# Changing a nanobody against an archaeal winged helix protein

The target is an ArnR1-like winged helix-turn-helix domain-containing protein from a Candidatus Woesearchaeota archaeon, or possibly one domain of it.

Target sequence: MTSLEGKDLELFCKTAKTIFKKGHLTFDAILRFIGSKNHRQDRKTLEKLHKLGLIVKHRTDTYELSSIGRMFSMDQCEWFKERK

Starting nanobody (VHH, 122 residues): QVQLVESGGGSAQPGGSLRLSCAVSGSTLNVSIMGWFRQAPGKQRELVARIYLIVNFTNYADSVKGRFTISRDNGWNTVYLQSNSLKPEDSAVYYCNVVDVKDGGRIDPEYWGQGTQVTVSS

The two are predicted to dock like this:
């Protein structure tokens, strides 16, 4: 079992917010919208999120939140707590 | 077919403890979320505790933090709720919940137990 903490959790929350606002996106688009400073490293984290099942891939190489990802973002991400 | 069988409910005095169990059987479950909810008369069902197995994360309702602990049995499909320092406001029907993650998280069927009554005298 792999835990998601620290910078990886931070990146997940930014990713979830971006997908929530923009719809499903490629990794490159996600990295651009979250303002990634190290695309190579942050892309590896996005691949980890996919491997963990927090995001899921469409045929067009775009990604969206899985059911688990949506629930986890609601529990953990600050931007989600501002909603009613 | 997936079945959840709850046990361990009953009566307690304030400050007492109960250990609830939920045995999960049936078809193969992969990458599960396991949890406990409760519903008191006249109130909406509320989350008590949830564990996200793949990310090793546990979420508790504020009202039970520090008093309740969710856990599971390694190798068997059983989830537990250790409920300590019980209060009259903890009285409710407690429901076990499992989310079965299939096909990369695209299909996530939820399963519920029948409920077990917890009554804390006032």
């Amino acid at each position: 079992m792999t835990s998601l903490e620290g910078k990886d959790l931070e990146l997940f929350c930014k990713t979830a917010k971006t997908i929530f606002k923009k719809g499903h996106l490629t990794f490159d688009a996600i990295l651009r919208f979250i303002g990634s400073k190290n695309h190579r490293q942050d892309r590896k984290t996005l691949e980890k999120l996919h491997k963990l099942g927090l995001i899921v891939k469409h045929r067009t190489d775009t990604y969206e939140l899985s059911s688990i990802g949506r629930m986890f973002s609601m529990d953990q991400c600050e931007w989600f707590k501002e909603r009613k | 077919q997936v079945q959840l069988v709850e046990s361990g409910g009953g009566s307690a005095q304030p400050g007492g403890s109960l250990r609830l169990s939920c045995a999960v059987s049936g078809s193969t479950l992969n990458v599960s979320i396991m949890g406990w909810f409760r519903q008191a008369p006249g109130k909406q069902r509320e989350l008590v505790a949830r564990i996200y197995l793949i990310v090793n994360f546990t979420n508790y309702a504020d009202s039970v933090k520090g008093r309740f602990t969710i856990s599971r049995d390694n190798g068997w499909n059983t989830v537990y709720l250790q409920s300590n320092s019980l209060k009259p406001e903890d009285s409710a029907v407690y429901y076990c919940n499992v989310v079965d993650v299939k096909d990369g998280g695209r299909i996530d069927p939820e399963y519920w137990g029948q409920g077990t009554q917890v009554t804390v005298s006032s």

The site on the target includes helical residues Lys51, Leu52 and much of the stretch from Ser67 to Gln76, along with nearby strands, loops and the N-terminus. Numbering is sequential along each chain and follows no antibody scheme. All structures and binding effects here, however reasonable they look, are computed rather than measured. The starting nanobody, which cannot be placed reliably on the target, is the first running best.

## Mutant 1: F57T/T58P

F57T/T58P outperforms the start in silico and becomes the running best. A defined complex appears, with Thr57 in the binder's CDR2 resting against target Phe72 and the Pro58 backbone hydrogen bonding to target Gln76. The smaller threonine may fit better beside the aromatic ring, and proline may stiffen the backbone, but their effects cannot be separated.

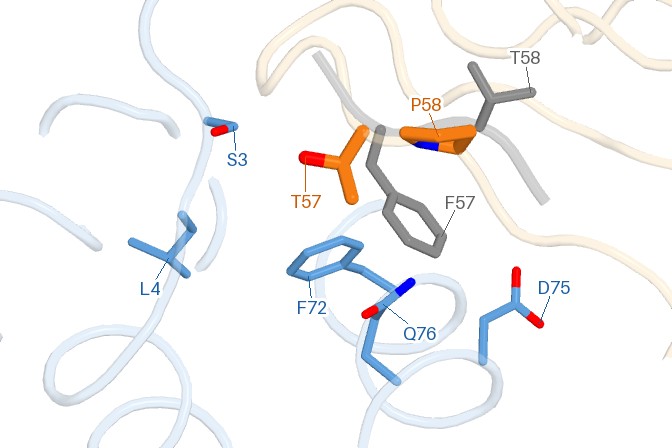
F57T/T58P near target Phe72, Asp75 and Gln76, with old side chains in gray, new ones in orange and target residues in blue. Dashes in these pictures mark polar contacts in a single prediction; the description keeps to bonds found in a majority of the models.

## Mutant 2: V55T

V55T scores below the running best and is dropped. Val55 in CDR2 lies against target Phe72, whereas the mutant has no reliable placement. Threonine is nearly the same shape as valine, so the likely cost is putting a hydroxyl where a methyl faces a nonpolar surface.

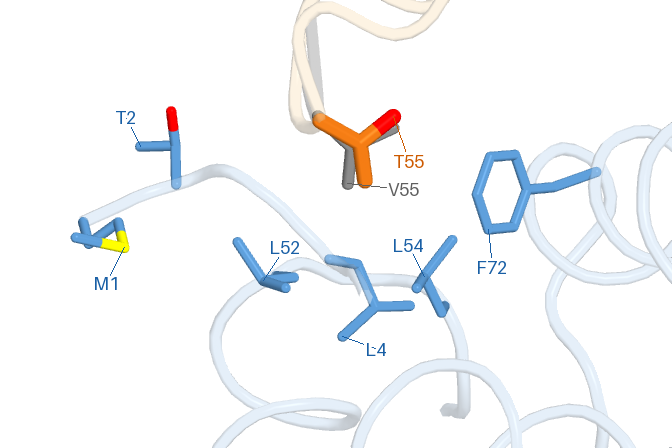
V55T with target Leu4, Leu52, Leu54 and Phe72.

## Mutant 3: N59P/I107F

With N59P/I107F, computed binding goes down, and neither change is kept. In the running best, Asn59 meets target Asp75 and Ile107 in CDR3 meets target Ser67; the mutant's position is uncertain. Proline removes a polar group beside an acid and phenylalanine adds bulk, so either could be responsible.

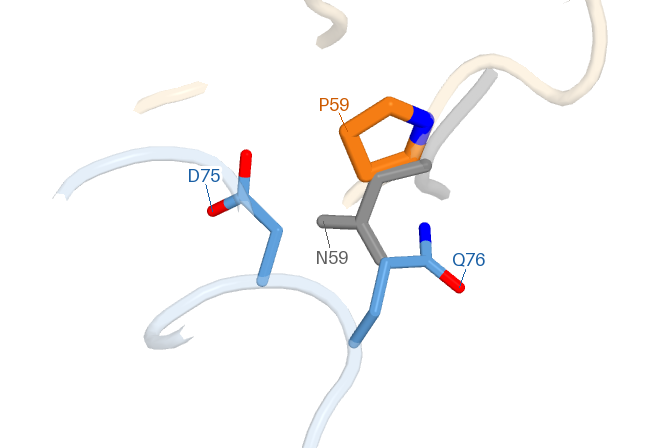
N59P beside target Asp75 and Gln76.

## Mutant 4: Y52K/I54F

Y52K/I54F is predicted to be severely damaging and is discarded. Binder Tyr52 lies across target Met71, Phe72 and Asp75, hydrogen bonding to the Met71 backbone and to Asp75, while binder Ile54 only grazes target Leu52 and Ile68. No dependable complex remains in the mutant. A flexible lysine probably cannot replace the ring and its hydroxyl, though Phe54 may also interfere.

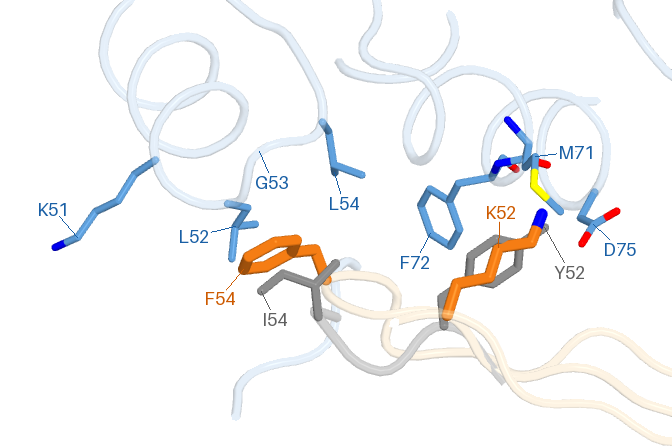
Y52K/I54F laid onto the earlier design's pose, with target Leu52, Met71, Phe72 and Asp75.

## Mutant 5: Y52H/G105I

Y52H/G105I scores far below the running best, which stays in place. The mutant lacks a credible binding mode. Histidine may be too short to reach the hydrogen bond partners of Tyr52. Isoleucine may also distort CDR3, where the Gly105 backbone bonds to target Ser67.

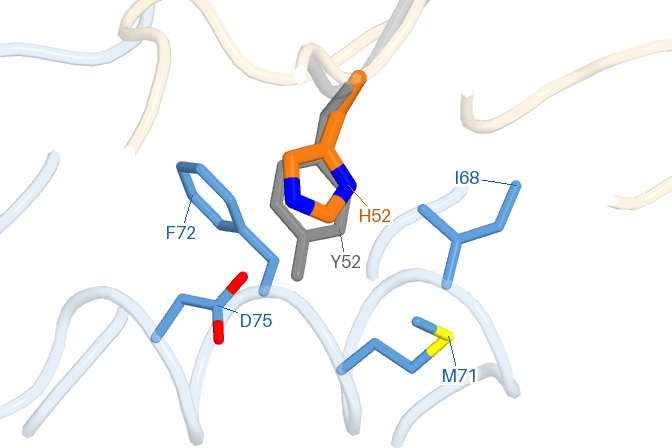
Y52H superimposed on the earlier design's pose, near target Met71, Phe72 and Asp75.

## Mutant 6: Y52W/I107L

Y52W/I107L underperforms in silico and is set aside. Again the binder has no clear placement. Tryptophan is aromatic but larger than tyrosine and without its hydroxyl, while leucine reshapes the side chain that meets target Ser67. A ring alone may not suffice at position 52, although the second change clouds that inference.

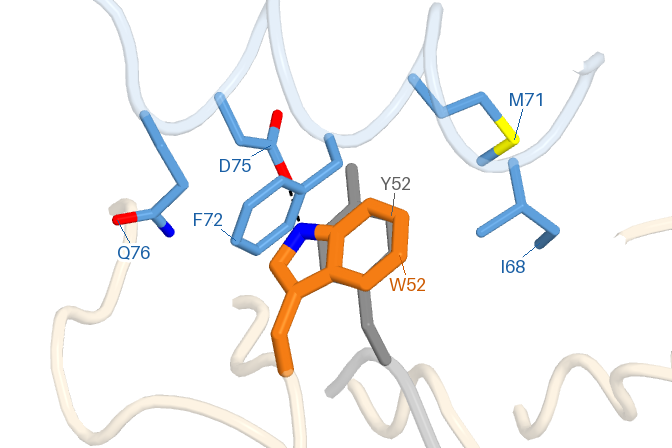
Y52W among target Ile68, Met71, Phe72 and Asp75.

## Mutant 7: S32A/I54T/V101T

Computed binding goes up with S32A/I54T/V101T, and all three changes enter the running best. Ala32 in CDR1 sits against target Ile68 as serine does, plausibly a better match for that hydrocarbon side chain. Binder position 54 stays peripheral, brushing target Thr2 and Leu52 instead of Leu52 and Ile68, and Thr101 touches target Ile68 more lightly than valine. These small shifts do not clearly explain the gain.

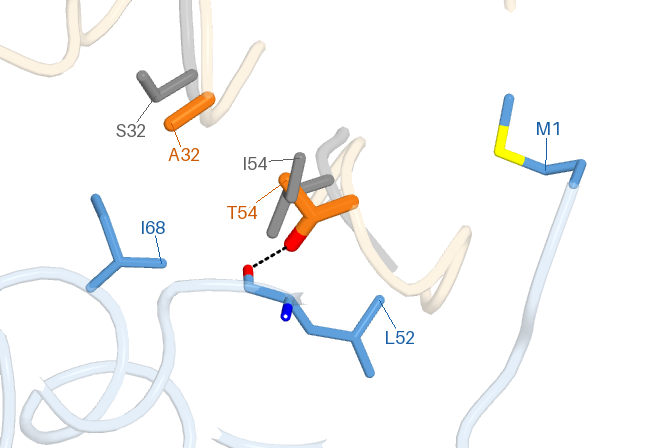
S32A/I54T with target Met1, Leu52 and Ile68.

## Mutant 8: T54R/D108H

T54R/D108H is predicted to be advantageous and is carried forward. Where threonine makes only glancing contact, Arg54 lies along target Leu52 and hydrogen bonds to the backbone of target Lys51, a job suited to a long side chain tipped with donors. His108 settles against target Ser67 and Ile68, whereas aspartate only skims Ser67. Binder Tyr52 also gains a bond to the target Phe72 backbone. Either change, or both, could supply the benefit.

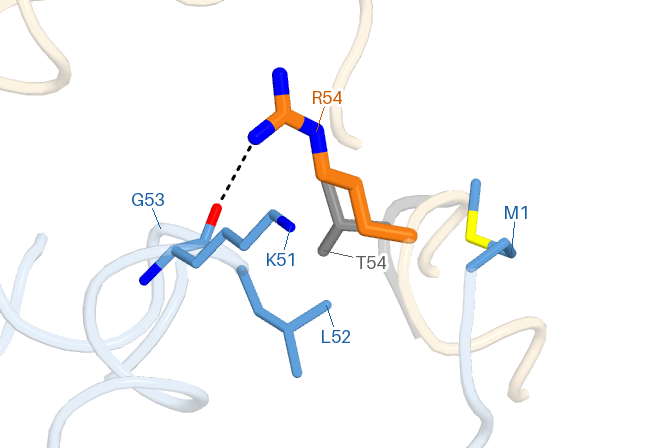
T54R beside target Lys51, Leu52 and Gly53.

## Mutant 9: V55D/V99T/G105D

V55D/V99T/G105D underperforms by a wide margin in silico and is rejected. Beforehand, Val55 covers target Leu52 and Phe72, Val99 just reaches target Ile68, and Gly105 has no persistent contact; afterward, the complex is unresolved. Burying a charge at position 55 is a likely cause, but it is not isolated here.

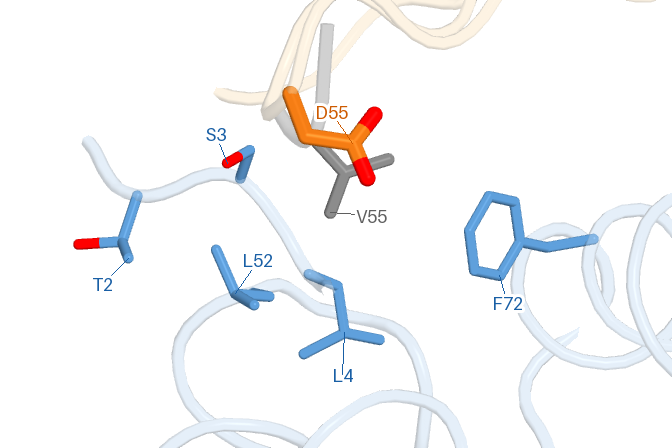
V55D laid onto the earlier design's pose, near target Leu4, Leu52 and Phe72.

## Mutant 10: V55T/R106L

V55T/R106L scores below the running best and is not kept. Thr55 retains valine's contacts with target Leu52 and Phe72, and neither arginine nor leucine at binder position 106 engages the target consistently. With the partners unchanged, the added polarity at 55 is a reasonable suspect.

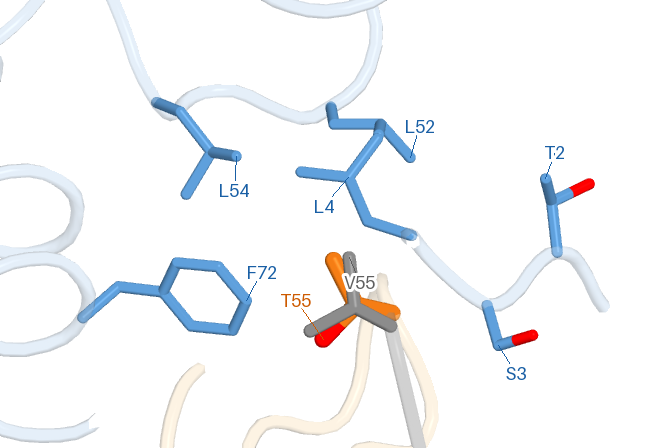
V55T with target Leu52, Leu54 and Phe72.

## Mutant 11: V55T

V55T alone lowers computed binding again, so valine stays. Thr55 still meets target Leu52 and Phe72 and adds Leu4, while binder His108 loses its contact with target Ser67. Touching another nonpolar residue apparently does not repay the cost of taking a hydroxyl out of water.

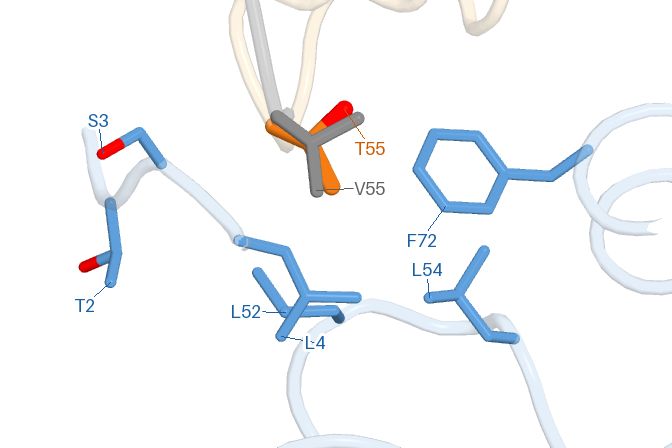
V55T surrounded by target Leu4, Leu52 and Phe72.

## Mutant 12: K102V/I107S

K102V/I107S is predicted to be tolerated, scoring about level with the running best, which is retained. Neither CDR3 position holds a lasting target contact before or after. That probably explains why removing a charge and a hydrophobic side chain matters so little.

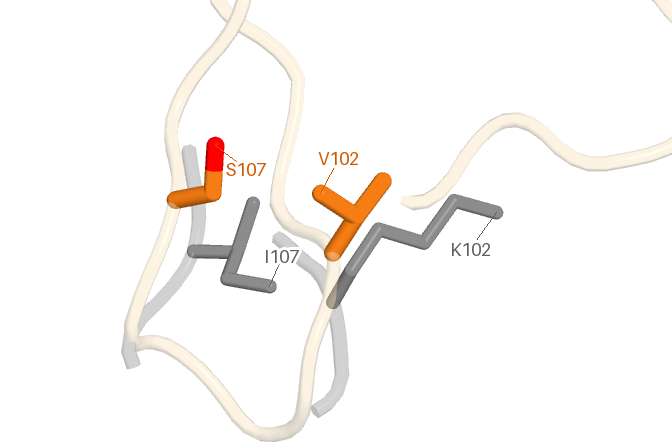
K102V/I107S, with no target residue near enough to draw.

## Mutant 13: N59D/H108M

Computed binding drops sharply with N59D/H108M, and the pair is discarded. In the running best, Asn59 hydrogen bonds to target Asp75 and His108 rests on target Ser67 and Ile68; the mutant cannot be positioned with confidence. Aspartate replaces a donor with a negative charge that would be expected to repel Asp75. Losing the histidine ring may add to the cost.

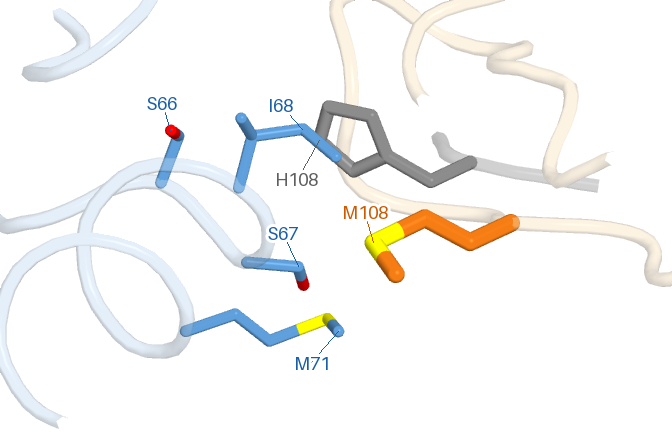
H108M near target Ser67, Ile68 and Met71.

## Mutant 14: R54H/T57E

R54H/T57E scores far below the running best and goes no further. No trustworthy complex emerges. Histidine probably lacks the reach that lets Arg54 bond to the target Lys51 backbone, and glutamate puts a charge where Thr57 meets target Phe72. The share of each is unknown.

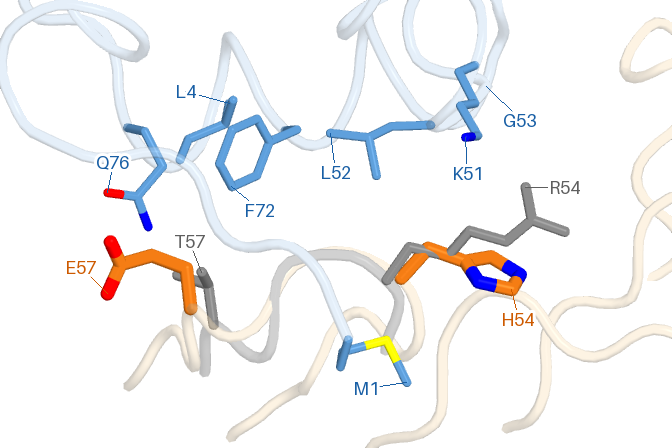
R54H/T57E with target Lys51, Leu52, Phe72 and Gln76.

## Mutant 15: P109V

P109V outperforms the running best in silico and replaces it. Neither proline nor valine contacts the target steadily, but other CDR3 contacts shift. Thr101 now rests against target Ile68, Gly105 forms a backbone-to-backbone hydrogen bond with target Ser67, and Arg106 bonds to the backbone of target Lys57, while His108 leaves Ile68. Releasing proline's backbone constraint may let the loop fit the surface better.

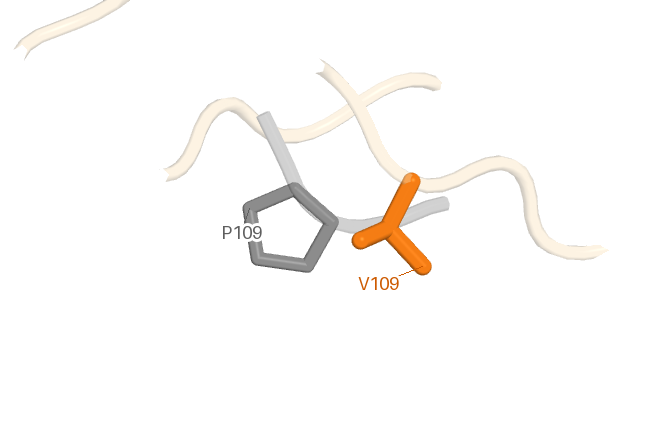
P109V, with no target residue close enough to show.

## Mutant 16: T57V/H108Y

T57V/H108Y is predicted to be damaging and is not adopted. Val57 keeps threonine's contact with target Phe72. Tyr108 touches target Ser67 and Met71 but lacks histidine's hydrogen bond to Ser67. That lost bond may outweigh the extra surface, though removing the hydroxyl at 57 could also matter.

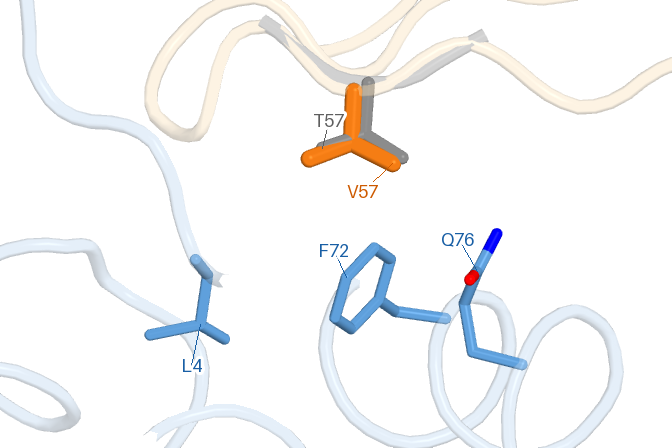
T57V beside target Leu4, Phe72 and Gln76.

## Mutant 17: V55R

V55R sends computed binding far down, leaving the running best as it is. Valine nestles against target Leu52 and Phe72, whereas the arginine mutant finds no convincing placement. Together with the threonine and aspartate mutants, this suggests that the patch needs a compact, nonpolar partner.

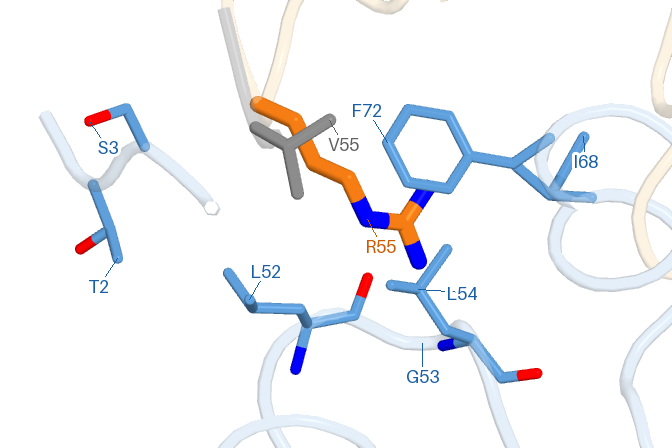
V55R overlaid on the earlier design's pose, with target Leu52, Leu54, Ile68 and Phe72.

## Mutant 18: Y52F/N56R

Y52F/N56R greatly underperforms in silico and is dropped. Phe52 preserves the ring contacts with target Ile68, Met71, Phe72 and Asp75, but loses the hydrogen bonds to Asp75 and the Met71 and Phe72 backbones. Binder position 56 trades contact with target Met1 for a light touch on Thr2, and Val55 gains target Leu54. The missing hydroxyl is the likeliest explanation, although N56R may contribute.

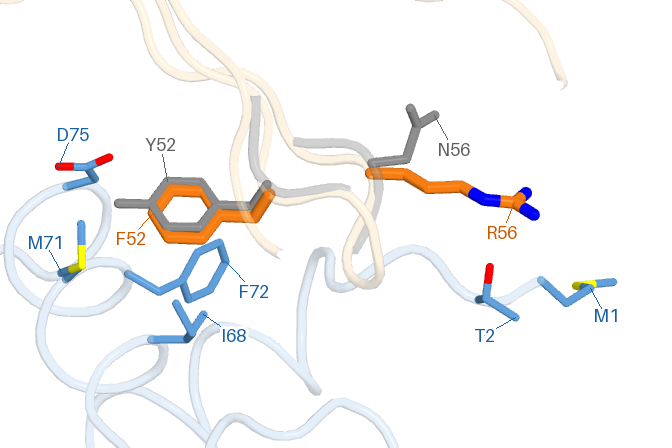
Y52F/N56R with target Met1, Thr2, Met71, Phe72 and Asp75.

## Mutant 19: T57Q/G105S

T57Q/G105S scores below the running best and is left out. Gln57 stays against target Phe72 and adds a hydrogen bond to target Gln76. Ser105 keeps glycine's backbone pairing with target Ser67 and gains further backbone bonding to that residue. The contacts do not explain the decline; exposed hydrogen bonds may simply offer little over bonds to water.

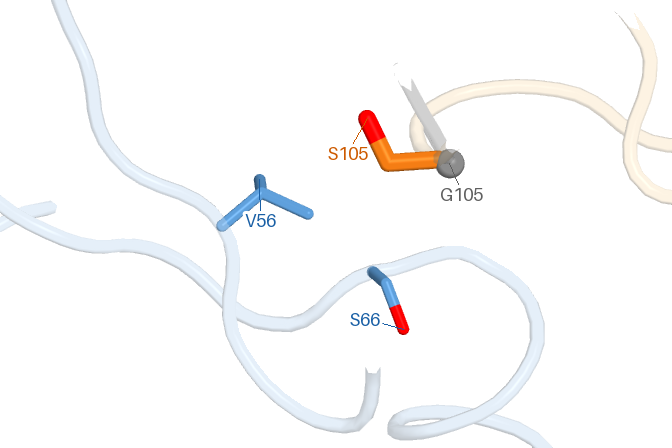
G105S near target Val56 and Ser66.

## The resulting design

The overall best is mutant 15, which carries S32A/I54R/F57T/T58P/V101T/D108H/P109V relative to the start. It scores far above the starting nanobody in silico, and its interface is predicted with moderate confidence.

Final sequence: QVQLVESGGGSAQPGGSLRLSCAVSGSTLNVAIMGWFRQAPGKQRELVARIYLRVNTPNYADSVKGRFTISRDNGWNTVYLQSNSLKPEDSAVYYCNVVDTKDGGRIHVEYWGQGTQVTVSS

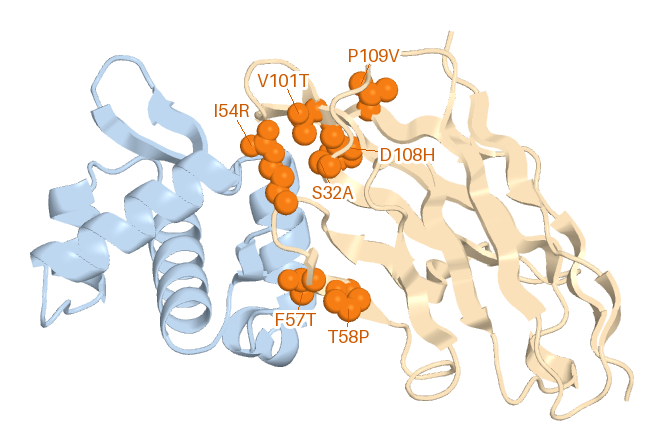
The whole final complex, with the target in pale blue, the binder in pale orange and side chains that differ from the start as orange spheres.

## What this target wants from a binder

The predictions favor an interface centered on CDR2. Binder Tyr52 supplies a ring against the target helix and hydrogen bonds to its backbone and Asp75. That acid also takes a salt bridge from binder Arg50 and a hydrogen bond from Asn59. Compact, nonpolar Val55 covers target Leu52 and Phe72, small Thr57 flanks Phe72, and long Arg54 reaches the target Lys51 backbone.

Around this core, binder Ala32, Ile33 and Thr101 cover target Ile68. In CDR3, the models favor Gly105 and His108 bonding to target Ser67, Arg106 forming a salt bridge with target Glu64, and valine over proline at 109. Binder positions 102 and 107 appear permissive.

The clearest thing to avoid is a polar or charged side chain at binder position 55. On the less direct evidence of combined changes, the predictions also disfavor replacing Tyr52 or His108 and placing an acid at 57 or 59. Added contacts alone do not ensure better computed binding: the favored side chains match the polarity and size of the surface they face.